Substitutions in a minibinder against a Bacillota AAA family ATPase

The target was an AAA family ATPase from Bacillota, possibly a single domain of it.

Target sequence: MIERPLYLDKIMPFVDTPFVKILTGVRRCGKSTILKMIIKKLREEKHVDDEQILSYRFDSMEYEDMTTKELYLEIKSKILQPKKTYLFLDEIQEIEGWEKVVNTLASDFDVDIYI

Starting binder sequence: DLLKEVIKIAKEHGLPIYYVDEDELKEIIKDPSKLKNPKKGDTAAVIYIDKDGKVRYAVLIIDFDNQ

Computed backbone of the complex, before any changes:
Amino acid sequence: MIERPLYLDKIMPFVDTPFVKILTGVRRCGKSTILKMIIKKLREEKHVDDEQILSYRFDSMEYEDMTTKELYLEIKSKILQPKKTYLFLDEIQEIEGWEKVVNTLASDFDVDIYI
Amino acid sequence: DLLKEVIKIAKEHGLPIYYVDEDELKEIIKDPSKLKNPKKGDTAAVIYIDKDGKVRYAVLIIDFDNQ
């Protein structure tokens, strides 16, 4: 099995930077696998606690009728302060208006966001 | 200051820097090829400036569509 160090090498230098990270061009490479690998690196190399890591998969029926305000308040309620939160928002494009939610979270909180 | 920090990081890594408004940001997120002269596998820094000239936040487009 071929490991994917090249994908992580592009991402890991920017962990904890104030950029929102948007991963594109990864469908054939397994985006969810890359996200899991990032989470593993956070635990092993940066000693991030599991409670600091929030992962959402928005193609689930669980979020089907959720408004953008409800989504924002849901995520906000889970953000831990003063510790940094690492936020993985898989398939967030399924939520209409998601850009405003991400913009607001990135502006208002100490979060590291992966999309 | 957010602007100084994101510019510093982008320059340290040799990333192209784009300044966009909200509508441009939405287009780039939907279709990153709209960034001028993107190379396959490029990472690009995109800085969102609102209508008042204030930097709101910044995005890295990390493109894995590389050869």

All structures and effects on binding were computed from models of the complex, not measured.

Round 1. A58F+F64Q was predicted to bind worse than the starting design, which remained the baseline. Binder Phe64 had packed against target Tyr7, Lys10, Ile11, Leu23 and Val26, whereas the polar glutamine made no lasting contact. Binder Phe58 reached target Val20 and Ile22 but lacked alanine's backbone hydrogen bond to Val20. Either loss could have been responsible.

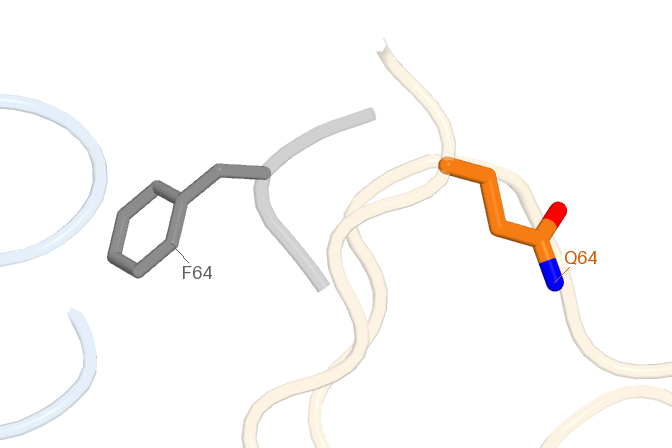
F64Q, with the old side chain gray, the new one orange and the old binder overlaid on the new pose; target residues, blue elsewhere, are too distant to appear. These views use one predicted model apiece and draw its polar contacts as dashes; the discussion ignores those that don't recur across predictions.

Round 2. A45F+Y48N+L60I also gave a poorer predicted binder. Binder Leu60 had paired its backbone with target Val20 and Ile22, but isoleucine kept only the Ile22 pairing. Binder Asn48 lost tyrosine's contact with target Asn103, and position 45 exchanged target Phe19 for Phe14. The pose shifted, perhaps to accommodate the added ring.

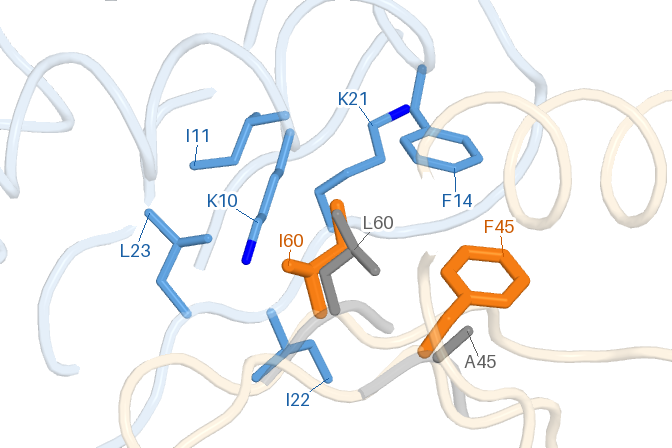
L60I and A45F near target Ile11, Phe14, Ile22 and Leu23, with the old binder overlaid on the new pose.

Round 3. Y57P+V59L was predicted to bind better and became the baseline. Binder Tyr57 had rested on target Asn103; proline instead packed against Pro18 and Phe19 and paired its backbone with Val20. Binder Val59 had touched only target Ile22, while leucine reached Phe14, Phe19 and Lys21 and made backbone hydrogen bonds to Val20 and Ile22. These roles had largely belonged to binder positions 58 and 60, suggesting that the third strand had slipped by one residue into a more favorable register.

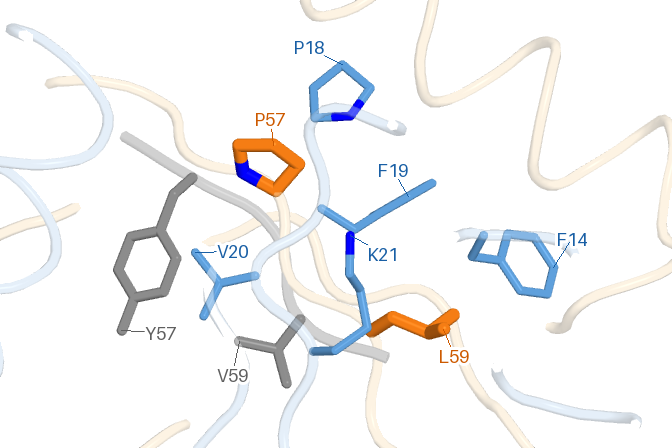
V59L and Y57P beside target Phe14, Pro18, Phe19, Val20 and Lys21, with the old binder overlaid on the new pose.

Round 4. Y19F+I29L was predicted to be harmful. Binder Leu29 still lay against target Ile22 and Trp98, but the hydrogen bond from isoleucine's backbone to target Thr24 disappeared, as did one between binder Glu22 and target Asn103. Binder position 19 had no stable contact before or after, making I29L the likelier cause.

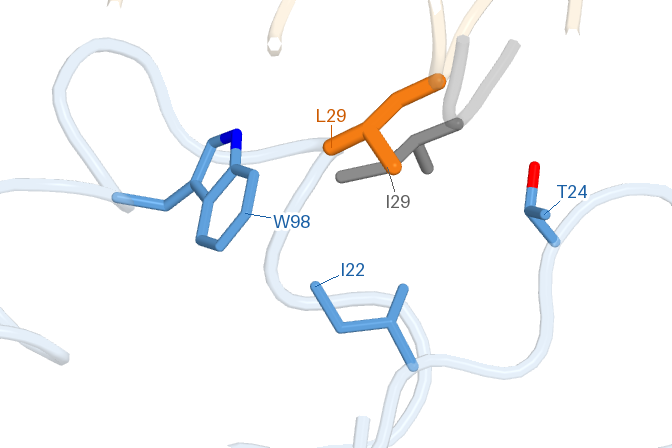
I29L with target Ile22, Thr24 and Trp98.

Round 5. With L15I+P57Y+L59I, the design was predicted to bind far worse. No reliable pose emerged, so there were no new contacts to interpret. All three replaced residues had covered the hydrophobic patch around target Phe14 and Phe19, and two had supplied backbone pairing, so the central anchor may have been disrupted.

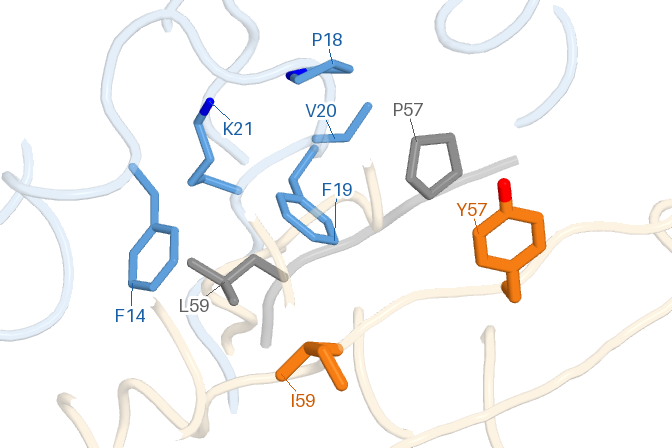
P57Y and L59I laid onto the earlier design's pose, near target Phe14, Pro18, Phe19, Val20 and Lys21.

Round 6. K40F+D50F+D65W made a much poorer predicted binder. Both binder aspartates had only grazed the target; Phe50 now met target Glu99 and Asn103, and Trp65 met target Cys29 and Ile34, while binder position 40 stayed free. The pose moved, and binder Glu22 and Tyr48 lost their hydrogen bonds to target Asn103. The extra aromatic packing apparently could not compensate.

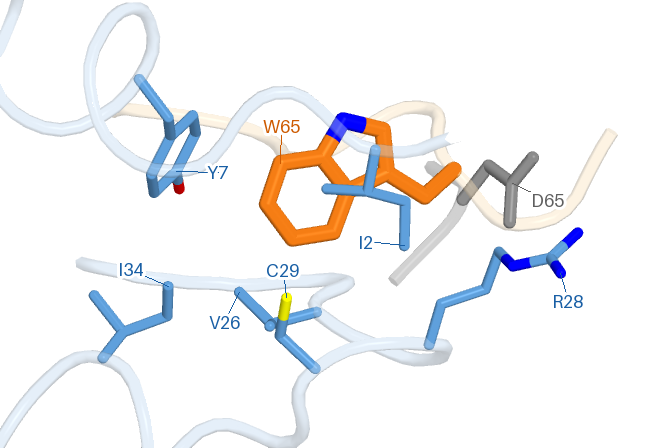
D65W among target Tyr7, Val26, Arg28, Cys29 and Ile34.

Round 7. Y48L+D50S+D63E was predicted to be very harmful. Binder Asp63 had hydrogen-bonded to target Tyr7 and paired its backbone with Thr24, but the longer glutamate only brushed the surface. Binder Leu48 lacked the hydroxyl to replace tyrosine's hydrogen bond to target Asn103, and binder Ser50 held no contact. Losing polar anchors at two separate sites probably explained the decline.

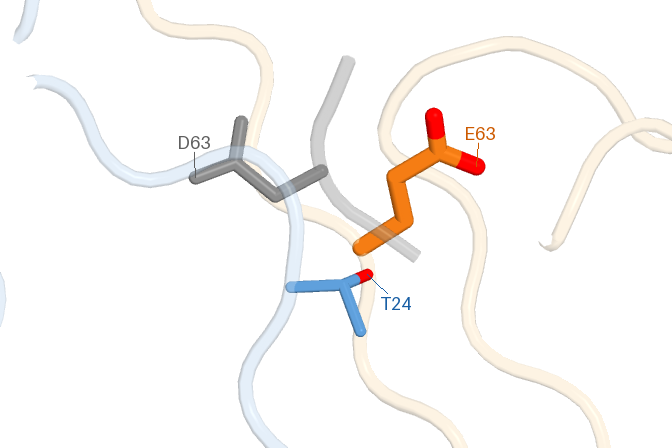
D63E near target Thr24, with the old binder overlaid on the new pose.

Round 8. I7E+D23K+A58Y was a better predicted binder, and all three substitutions entered the baseline. Where binder Ala58 had scarcely reached the target, tyrosine packed against target Val20 and Ile22 and hydrogen-bonded to Asn103, a natural fit for a hydrophobic surface with a polar rim. Binder Ile61 gained contact with target Tyr7 and binder Asp65 a salt bridge to target Arg28. Binder Glu22 lost its contacts with target Asn103 and the like-charged Glu99. Neither binder position 7 nor 23 engaged the target, so Tyr58 was the likeliest contributor, though it was not tested alone.

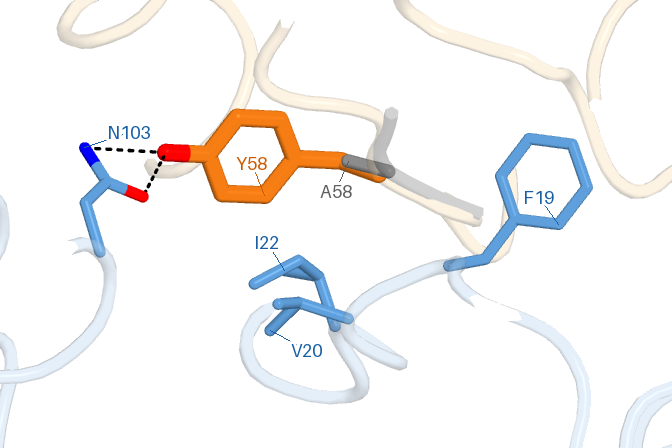
A58Y with target Phe19, Val20, Ile22 and Asn103.

Round 9. L15F+Q67K was predicted to bind worse than this new baseline. Binder Phe15 touched target Phe14 just as leucine had, and binder position 67 remained unengaged. Elsewhere, binder Asp65 lost its salt bridge to target Arg28, and binder Glu22 again approached target Glu99. The contacts at the substituted positions did not explain the result.

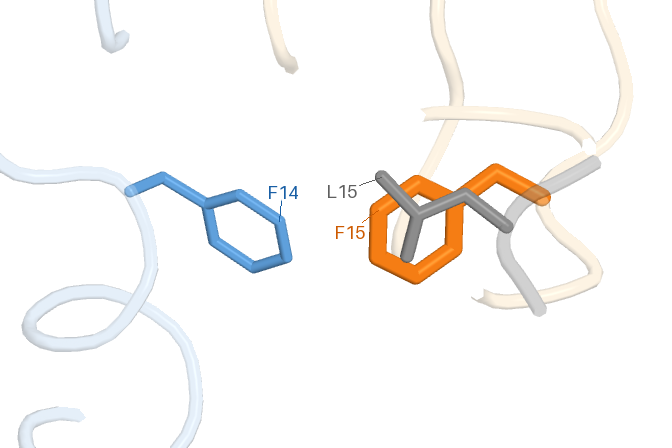
L15F beside target Phe14.

Round 10. L2V+P57L+L60F produced a far poorer predicted binder. Binder Leu2 and Pro57 had both covered target Pro18, and neither replacement did. Binder Leu57 also lost the backbone pairing with target Val20, while binder Phe60 only skimmed target Ile22, where leucine had packed. The pose shifted, suggesting that the strand could not seat these larger side chains.

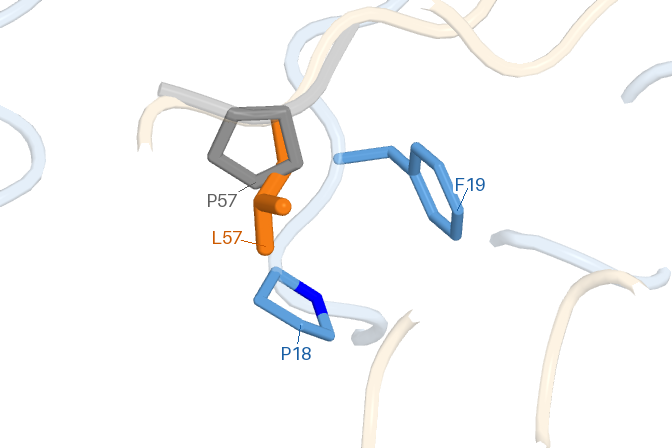
P57L with target Pro18 and Phe19.

Round 11. R56N+Y58I+D65W was predicted to be harmful. Binder Arg56 had hydrogen-bonded to target Ser107 and the Asn103 backbone, whereas the shorter asparagine merely touched Asn103. Binder Ile58 retained only target Ile22, and binder Trp65 traded salt bridges with target Arg27 and Arg28 for packing on Tyr7. The pose moved, and since every substitution removed polar interactions, the cost may have been shared.

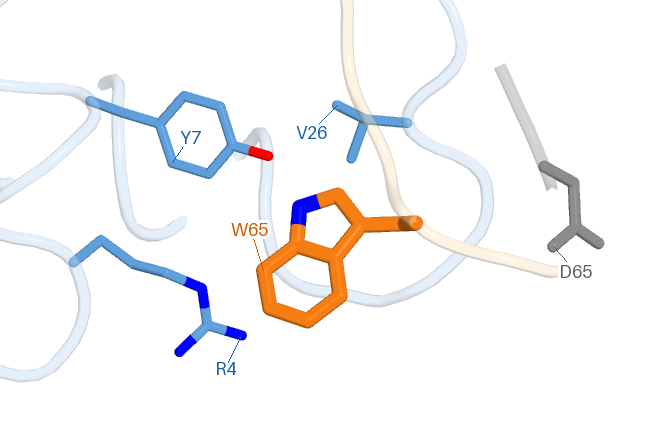
D65W near target Arg4, Tyr7 and Val26, with the old binder overlaid on the new pose.

Round 12. The P32A+Y58L design was predicted to bind worse. Binder Leu58 kept target Ile22 but lost tyrosine's packing on Val20 and hydrogen bond to Asn103. Binder loop position 32 made only glancing contact as either residue. That pointed to the missing tyrosine, although removing a proline could also have loosened the loop.

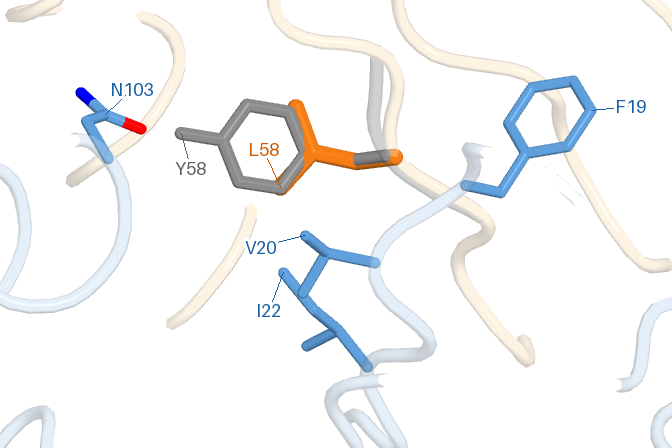
Y58L with target Phe19, Val20, Ile22 and Asn103.

Round 13. L59F+D65E was predicted to be harmless but offered no gain, so the baseline stood. Binder Phe59 preserved leucine's packing and backbone pairing and added target Ile11, suggesting room for a ring. Binder Glu65 lost both of aspartate's salt bridges, while binder Asp31 formed one with target Arg27. Gains and losses may have cancelled.

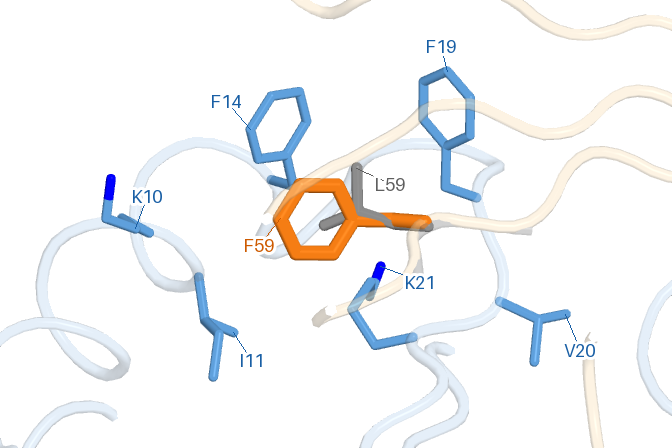
L59F among target Ile11, Phe14, Phe19, Val20 and Lys21.

Round 14. E5A+A45L+F64Q was a poorer predicted binder. Binder Ala5 lost glutamate's contact with target Pro18, while binder Leu45 touched target Phe19 as alanine had. In the binder's first helix, Val6 came off target Pro18 and Ile9 off target Phe14 and Thr17, possibly because the larger leucine crowded them. Binder Phe64 had already left the interface, so its replacement probably mattered little here.

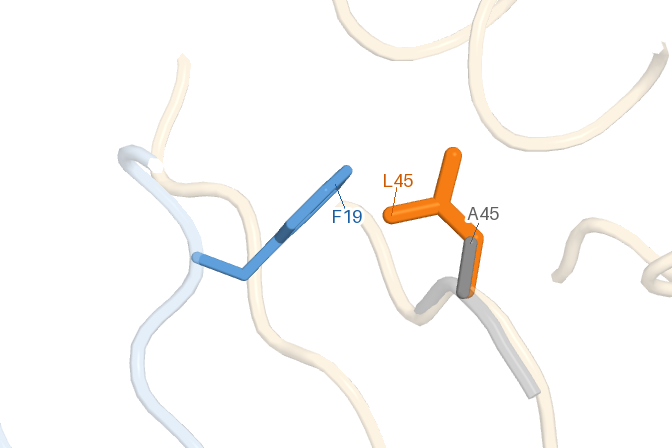
A45L beside target Phe19.

Round 15. L59P+D63N was predicted to bind much worse. Proline has no backbone NH to donate, and at binder position 59 it lost leucine's pairing with target Val20 and Ile22 along with the firm packing. Binder Asn63 did not keep aspartate's hydrogen bond to target Tyr7. The pose shifted and binder Ile29 and Arg56 lost their hydrogen bonds too, consistent with a dislodged strand.

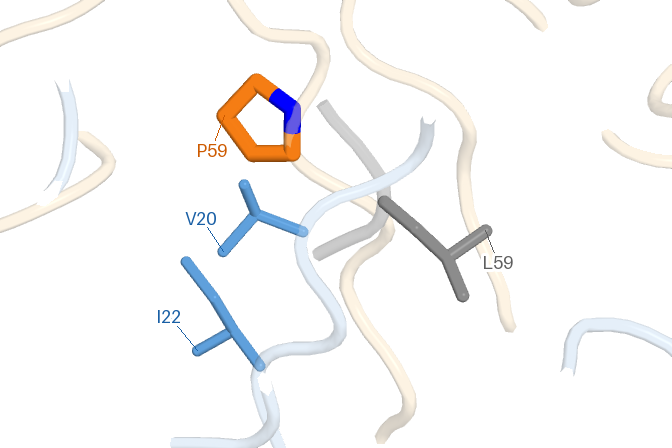
L59P near target Val20 and Ile22, with the old binder overlaid on the new pose.

Round 16. H13N+I29V+Y58H was predicted to be harmful. Binder Asn13 still touched target Phe14, and binder Val29 kept most of isoleucine's contacts. Binder His58 packed against target Val20 and Ile22 but lacked tyrosine's hydrogen bond to Asn103. That loss plausibly contributed, as might the broken salt bridge between binder Asp65 and target Arg28.

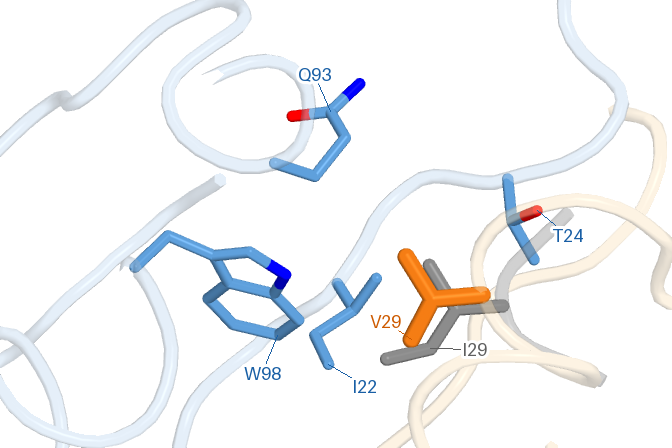
I29V with target Ile22, Thr24, Gln93 and Trp98.

The best design came from round 8 and carried I7E+D23K+Y57P+A58Y+V59L. It was predicted to bind far better than the starting design, with a confidently modelled interface.

Final binder sequence: DLLKEVEKIAKEHGLPIYYVDEKELKEIIKDPSKLKNPKKGDTAAVIYIDKDGKVRPYLLIIDFDNQ

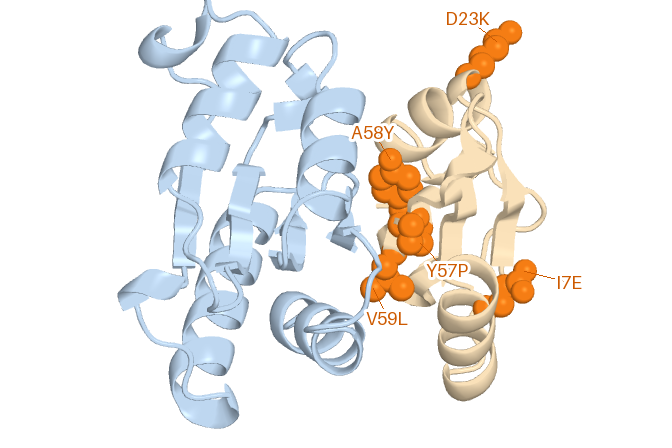
The final complex, with the target pale blue, the binder pale orange and side chains that differ from the start as orange spheres.

The predictions favored a binder strand paired with the backbone of target Val20 and Ile22, with hydrophobic side chains on both faces. On one face, binder Pro57 and Leu59 covered target Phe14, Pro18 and Phe19, helped by the first helix and a small Ala45, while binder Ile61 met target Tyr7, Ile11 and Val26. Phenylalanine appeared tolerable at 59. On the other face, binder Tyr58 combined packing with a hydrogen bond to target Asn103 that isoleucine, leucine and histidine all lacked.

Around this core, the models favored binder Ile29 against target Thr24 and Trp98, a long Arg56 reaching target Asn103 and Ser107, and a short Asp63 at target Tyr7. Binder Asp65 suited target Arg27 and Arg28, though its salt bridges seemed replaceable. The predictions disfavored proline at binder position 59, extra bulk at 45, 57 or 60, and exchanging polar anchors for hydrophobic residues. Because substitutions always came in groups, each of these preferences remained an inference.